The starting design is a 76-residue minibinder that lays two helices against an N-acetyltransferase domain-containing protein from Eubacteriales.

Target sequence: MELIRLYKSDFGALYKIMEESFPKDEIRAYSDQAALFDRSEFFAYGVKDESGKLKAFITFWHLNGFTFGEHFAVDPNERGAGLGAKILAEVLKTDGRRFCLEVELPETETAKRRIGFYERMGFTLNDFEYCQPPLGKDRKAVALKIMSTGGKLTQAEFEKVKAEIYKNVYGVL

Starting binder: GREEEFRALAAEFLQIIQDAPAAPRFLEFDVRHLLRAGPSAENWENLVLAMEDFERNAERHGRRNRELRRRVRAAA

Predicted complex (target, then binder):
């Protein structure tokens, strides 16, 4: 497995996996997601097979004081052999910073399994009320929770993390 | 030759990243990948793209990097 930087030319393949992996309300429309590649804080990495076909990707934002993981998915046809864990481990090691991400509330078995996965990777679930703002006209806000490396966030840390995400990732204050 | 030139220019860029501690460490990761992969038409272009990414992330080092990028583009 070799994790490599993805560029705007990779976006079509990335978005296809994204659409297959996330509810509509958790992704932006095609052109809005593509435009993120022009943002200086935004990074996309992935793993390709020998033919150059994208198997998995992760996107994240290098923000003030922490890194925010936004979308992380393995192509359903490529699941198995722990590819997701290998990718996340390499990102965390390379980044070397506190890493935060959003997860669905632990109300379904699927959501609980994802939280368990992130806990095994060194993340802690935070209890604060949080939502993803609507990503566009035809998108709804999504109730979520923040998980973080380096232990639980204090109230003051959470407020700073939320403000950074809202301002830089979602364009709200 | 061309491989030595690619390696020297990429190493110079790596030094610029290392002189910019606020820059994301992923930029260093990207350059180290290019050094392992070696020169190709794609990798010359990817080196330029990484340098443009650095310029957007590390404003204080932008002039130094832009001059190096011009040299890389000319070599490609």
């Amino acid at each position: 497995m070799e994790l490599i930087r993805l560029y705007k030319s990779d976006f079509g393949a990335l978005y296809k996996i994204m659409e297959e992996s996330f509810p509509k309300d958790e992704i932006r429309a095609y052109s809005d997601q593509a435009a993120l590649f022009d943002r200086s804080e935004f990074f996309a990495y992935g793993v390709k097979d020998e033919s150059g076909k994208l198997k998995a990707f992760i996107t994240f934002w290098h923000l003030n004081g922490f890194t925010f993981g936004e979308h992380f998915a393995v192509d359903p046809n490529e699941r198995g052999a722990g590819l997701g864990a290998k990718i996340l481990a390499e990102v965390l090691k390379t980044d070397g910073r506190r890493f935060c991400l959003e997860v669905e509330l632990p109300e379904t078995e699927t959501a609980k399994r994802r939280i368990g996965f992130y806990e095994r990777m060194g993340f802690t679930l935070n209890d604060f009320e949080y939502c993803q703002p609507p990503l566009g006209k035809d998108r709804k806000a999504v109730a979520l929770k923040i998980m973080s490396t380096g232990g639980k966030l204090t109230q003051a840390e959470f407020e700073k993390v939320k403000a950074e995400i809202y301002k830089n990732v979602y364009g709200v204050l | 030759g061309r491989e030595e030139e690619f390696r020297a220019l990429a190493a110079e860029f790596l030094q610029i990243i290392q002189d910019a501690p606020a820059a994301p460490r992923f930029l260093e990761f990207d350059v180290r990948h290019l050094l392992r992969a070696g020169p190709s038409a794609e990798n010359w272009e990817n080196l330029v793209l990484a340098m443009e990414d650095f310029e957007r992330n590390a404003e204080r080092h932008g002039r130094r990097n832009r001059e190096l990028r011009r040299r890389v583009r000319a070599a490609a």

All structures here are modeled, and every effect on binding is an estimate untested by experiment.

On the binder's first helix, Phe26 nestles among target Phe43, Tyr45, Phe60, Val91, Thr94 and Asp95, while Asp30 and Arg36 form salt bridges with target Arg5 and Glu2, respectively. The second helix runs past target Arg5, Tyr7 and Ser40. Each mutant makes its swaps in the best binder so far, the incumbent.

The first mutant carries Leu49→Lys on the second helix, where the leucine rests against target Tyr7. Due to this swap, the predicted interaction is reinforced, and the mutant becomes the incumbent. The lysine sits near target Arg5, a like charge, which hardly explains the gain. The benefit may lie elsewhere, as binder Leu27 now meets target Phe43 and binder Asp53 hydrogen-bonds to target Ser40.

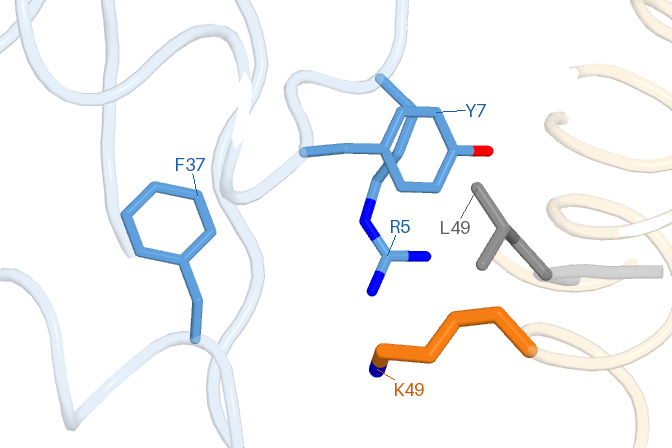
Leu49→Lys, with the old side chain gray, the new one orange, and target Arg5, Tyr7 and Phe37 blue. Only one of the repeated predictions is pictured each time, with dashes for its possible hydrogen bonds; the description keeps to bonds found in a majority of the models.

Phe29→Thr replaces a first-helix ring that lies against target Leu3, Tyr45, Glu90 and Thr94. Predicted binding goes down sharply, so the phenylalanine stays. Threonine only grazes target Thr94 and is probably too short to span this stretch of surface.

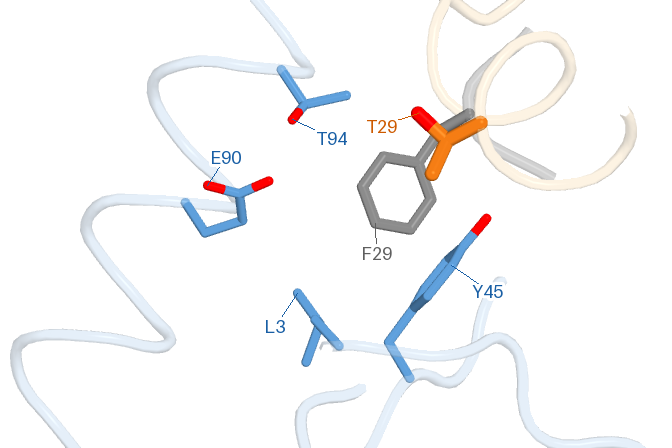
Phe29→Thr beside target Leu3, Tyr45, Glu90 and Thr94.

Gln18→Glu puts a negative charge at a first-helix position with no lasting target contact. Modeled engagement is comparable to that of the incumbent, which is retained. The glutamate finds no partner either.

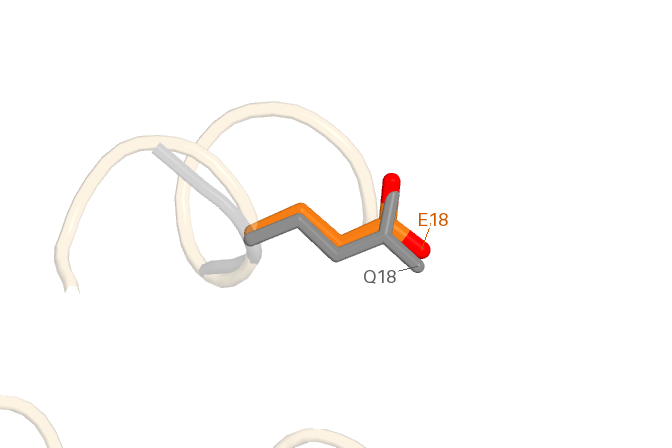
Gln18→Glu, with no target residue near enough to draw.

The next mutant pairs Asn57→Gln with His61→Tyr on the second helix. The asparagine hydrogen-bonds to the backbone of target Ser40, while the histidine has no stable partner. With these swaps the computed interaction is strengthened, and both are carried forward. Glutamine keeps the bond and leans on Ser40, and tyrosine brushes target His62. Binder Lys49 and Arg64 also gain hydrogen bonds, to the target's Phe37 backbone and Asn64 respectively, though binder Asp53 loses its bond to Ser40. The helix may be better seated, but neither swap can be credited alone.

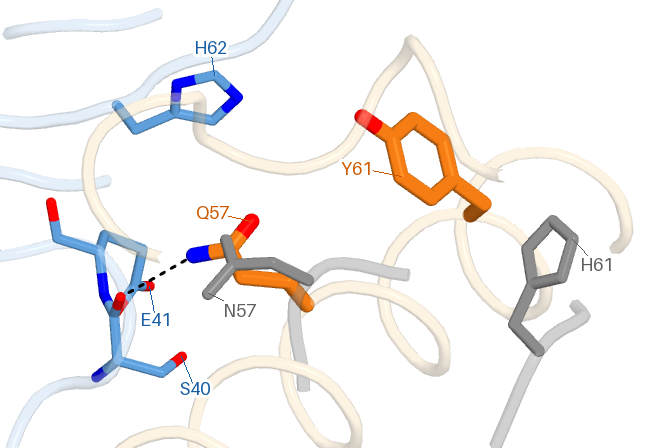
Asn57→Gln and His61→Tyr beside target Ser40, Glu41 and His62.

Asp53→Ala removes a second-helix side chain that forms a salt bridge with target Arg5 and touches target Ser40. Expected binding falls steeply, and the incumbent stands. Alanine holds neither partner, and binder Lys49 loses its bond to target Phe37. The charge pair probably anchors this helix.

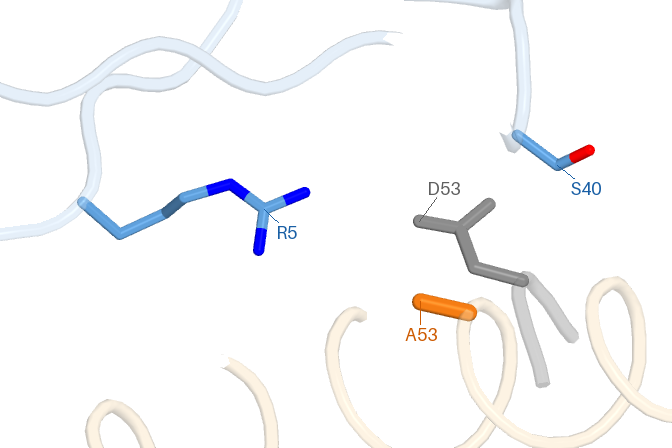
Asp53→Ala beside target Arg5 and Ser40.

Lys49→Tyr and Arg64→Tyr come together on the second helix. The lysine touches target Tyr7 and bonds to the target's Phe37 backbone, and the arginine bonds to target Asn64. Predicted engagement is greatly reduced relative to the incumbent, and the pair is dropped. Binder Tyr49 still meets target Tyr7, but both hydrogen bonds vanish, as does one between the binder's Phe26 backbone and target Tyr45. Stiff rings may substitute poorly for flexible polar chains, though the two effects cannot be separated.

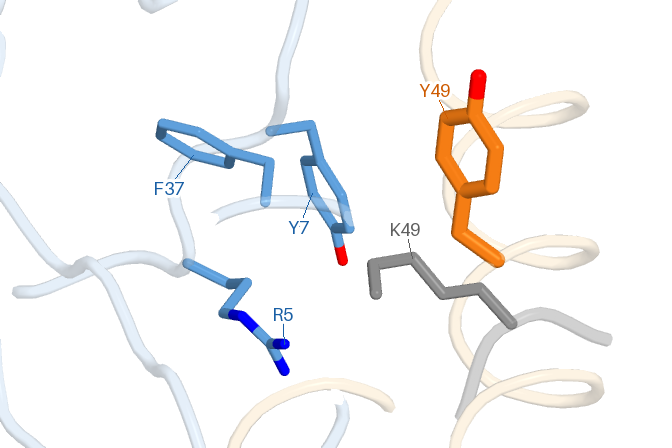
Lys49→Tyr beside target Arg5, Tyr7 and Phe37.

Another mutant combines Phe29→Leu with the reversion Gln57→Asn. In the incumbent, the ring touches target Leu3, Tyr45 and Thr94, and the glutamine bonds to and leans on target Ser40. Due to these swaps, the modeled interaction is undermined, and neither is kept. Leucine reaches only Tyr45, while asparagine retains the hydrogen bond without the packing. Lost reach at either site could be responsible.

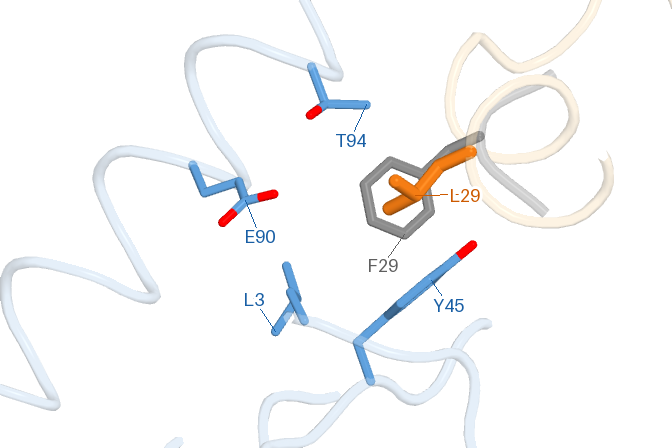
Phe29→Leu beside target Leu3, Tyr45, Glu90 and Thr94.

Phe29→Arg exchanges the same ring, still against target Leu3, Tyr45 and Thr94, for a positive side chain. Predicted binding goes up, making this the new incumbent. Arginine gives up Leu3 and Tyr45 but lies along Thr94 and forms a salt bridge with target Glu90, suggesting that length and a complementary charge suit this site better than a ring. Elsewhere, binder Gln15 and Asp19 meet target Gly65, and Asp19 pairs with target Arg97. Binder Pro24 and Phe26 leave target Phe43, and Pro24 also leaves target His62.

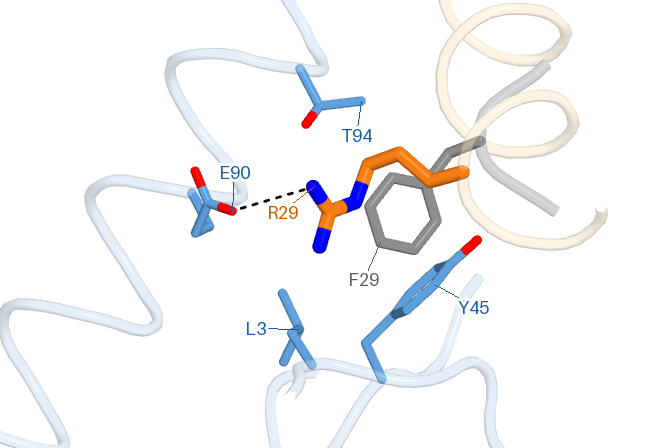
Phe29→Arg beside target Leu3, Tyr45, Glu90 and Thr94.

His33→Arg alters a first-helix residue that hydrogen-bonds to target Glu2 and touches target Ile4. Computed engagement is much like the incumbent's, so histidine remains. Arginine keeps both neighbors and makes a salt bridge with Glu2, while binder Asp30 loses its packing against target Arg5. Trading one polar contact for another apparently adds little.

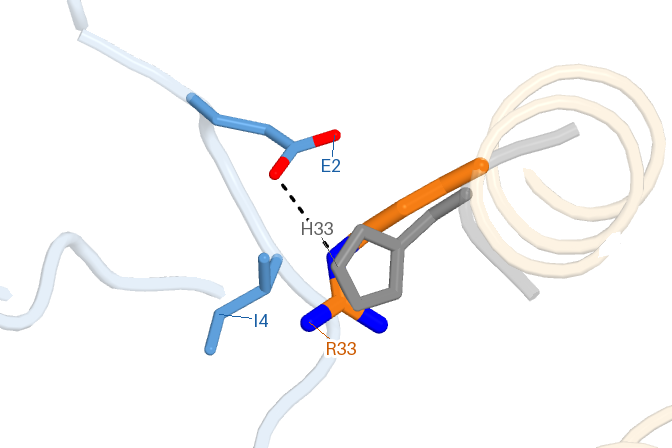
His33→Arg beside target Glu2 and Ile4.

Gln18→Glu and His33→Arg are then tried together. The glutamine by now skims target Arg97, and the histidine sits against target Glu2 and Ile4. The pair leaves the predicted interaction undisturbed and is not adopted. The arginine again bridges to Glu2, but the glutamate only skims Arg97, so a nearby opposite charge need not yield a salt bridge.

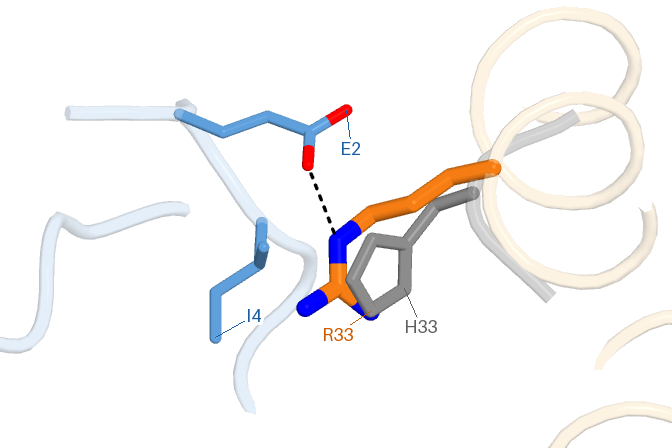
His33→Arg in the double mutant, beside target Glu2 and Ile4.

Glu5→Gln on the first helix and Ala50→Val on the second change two residues without steady target contacts. Modeled binding goes down, and the incumbent holds. The glutamine stays clear of the target, while the valine presses against target Tyr7. The added contact does not explain the loss, and this mutant alone cannot assign it to either swap.

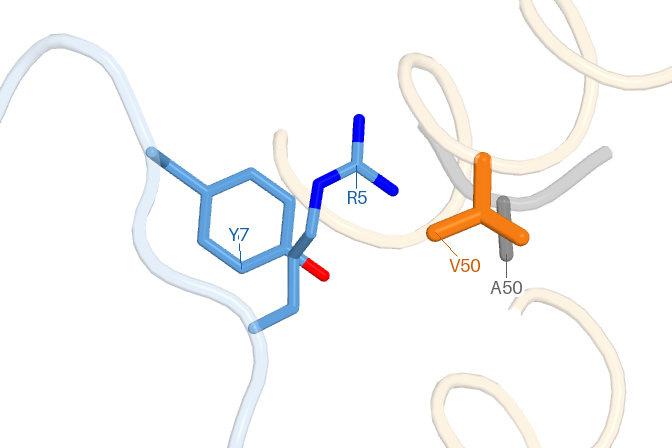
Ala50→Val in the double mutant, beside target Arg5 and Tyr7.

Ala50→Val by itself enlarges that same unengaged alanine. Expected engagement is far below the incumbent's, and the swap is discarded. Valine makes only glancing contact with target Arg5 and Tyr7, and the binder shifts, regaining contacts with target Phe43 but losing those from binder Gln15 and Asp19 to target Gly65 and Arg97. A branched side chain may disturb the seating of the helix, and valine also favors helices less than alanine does.

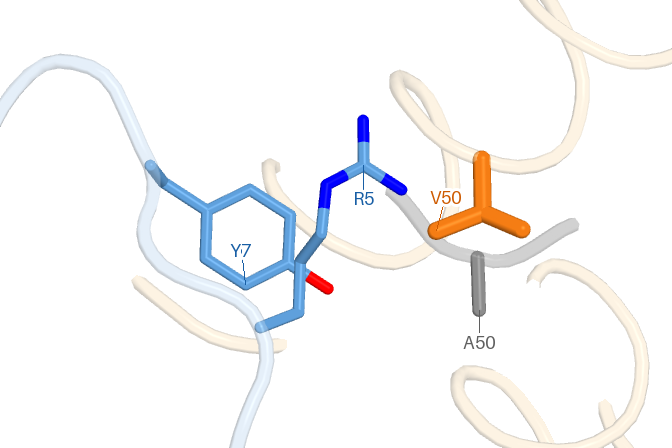
Ala50→Val alone, beside target Arg5 and Tyr7.

Glu28→Arg reverses the charge of a first-helix residue that has no regular target partner. The computed interaction is essentially undisturbed, and the incumbent stays. Arginine makes no lasting contact either, which probably explains the tolerance.

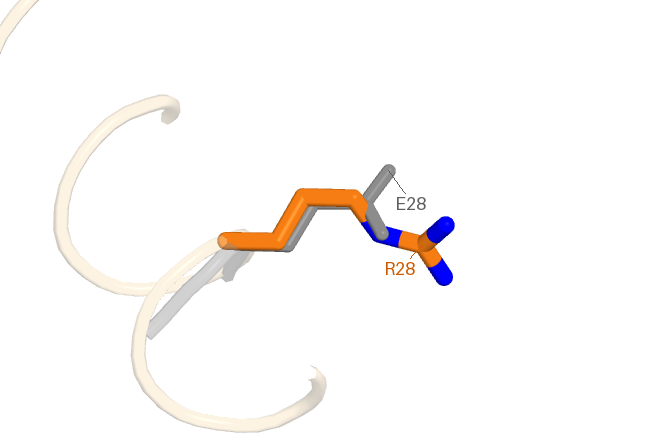
Glu28→Arg, with no target residue near enough to draw.

Arg32→Glu on the first helix is combined with Ala50→Val, and neither original residue steadily touches the target. Predicted binding drops sharply, so both are left behind. The glutamate has no partner and the valine meets target Tyr7, while packing is lost between binder Ala23, His33 and Arg60 and target Phe43, Glu2 and Glu41, respectively. Given its effect alone, valine is the likelier cause.

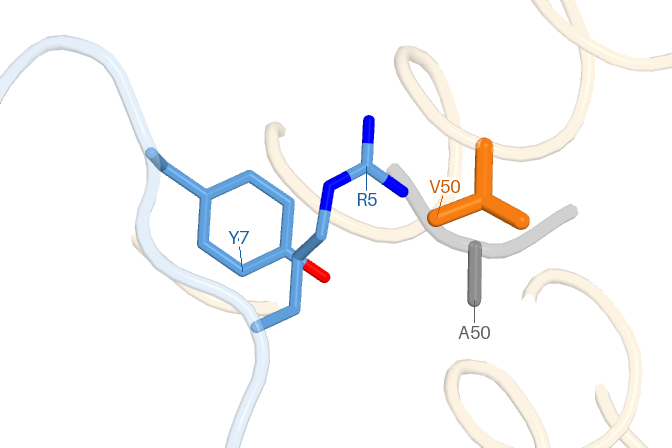
Ala50→Val in this pairing, beside target Arg5 and Tyr7.

Asp19→Trp replaces a first-helix residue that bonds to the backbone of target Gly65 and pairs with target Arg97. Modeled engagement is greatly reduced, and aspartate is retained. The mutant cannot be placed reliably on the target, so its contacts are unknown. Plausibly, a bulky neutral ring forfeits the charge pair and fits poorly between these loops.

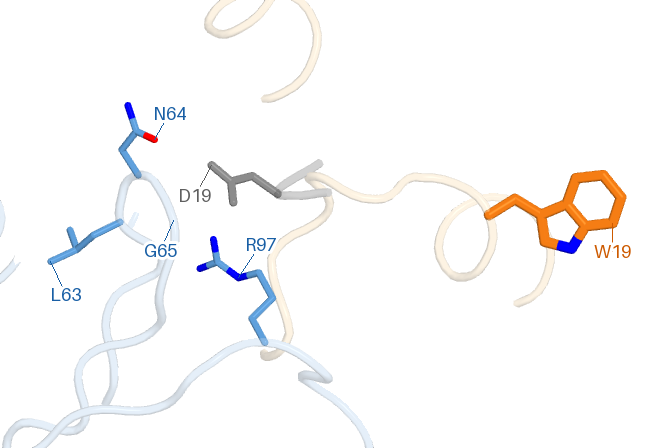
Asp19→Trp laid onto the incumbent's pose, beside target Leu63, Asn64, Gly65 and Arg97.

Glu45→Ala joins Ala50→Val on the second helix, where neither old side chain has a consistent target contact. Due to these swaps, the predicted interaction is severely undermined, and the incumbent is unchanged. The new alanine remains unengaged, and valine rests on target Tyr7. The binder shifts and loses the same Gly65 and Arg97 contacts on the target as with valine alone, which again points to position 50.

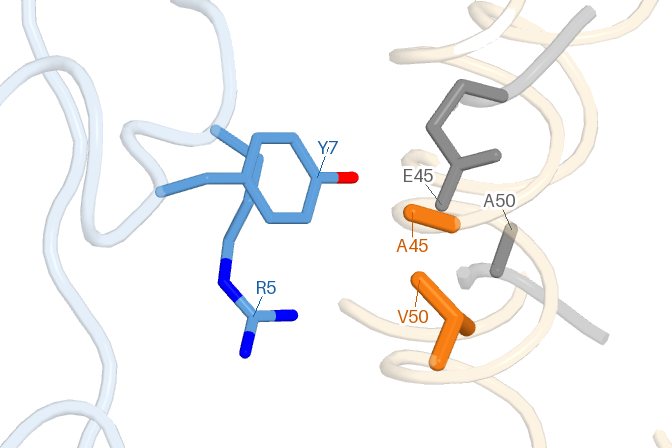
Ala50→Val and Glu45→Ala, with target Arg5 and Tyr7.

The best design overall carries Leu49→Lys, Asn57→Gln, His61→Tyr and Phe29→Arg. It is predicted to bind far better than the start, with a confidently modeled interface.

Final binder: GREEEFRALAAEFLQIIQDAPAAPRFLERDVRHLLRAGPSAENWENLVKAMEDFERQAERYGRRNRELRRRVRAAA

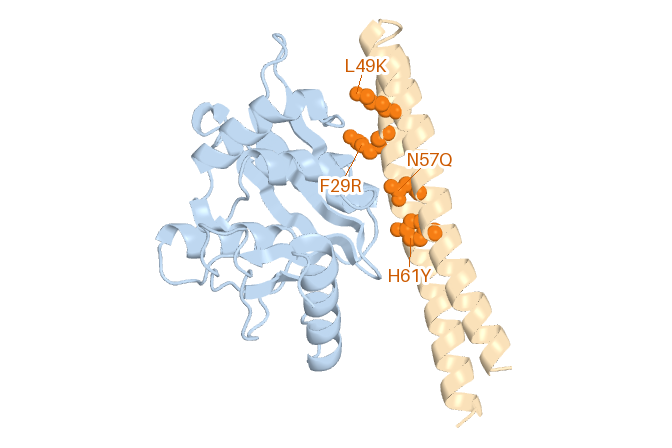
The whole final complex, with the target pale blue, the binder pale orange, and side chains that differ from the start as orange spheres.

The predictions favor an aromatic anchor surrounded by complementary charges. Binder Phe26, never itself swapped, fills the patch around target Tyr45, Phe60, His62 and Val91. Acidic binder residues meet the target's arginines, Asp19 at Arg97 and both Asp30 and Asp53 at Arg5, while binder Arg29 and Arg36 meet target Glu90 and Glu2. Along the second helix, the favored design has long polar side chains in Lys49, Gln57, Arg60 and Arg64, though only lysine's benefit is seen in isolation. Binder position 33 accepts histidine or arginine, and positions 18 and 28 tolerate the charge changes tried.

The models argue against removing the binder's acids at 19 or 53, shortening the side chain at 29, placing tyrosines at 49 and 64 together, or exchanging the small alanine at 50 for valine.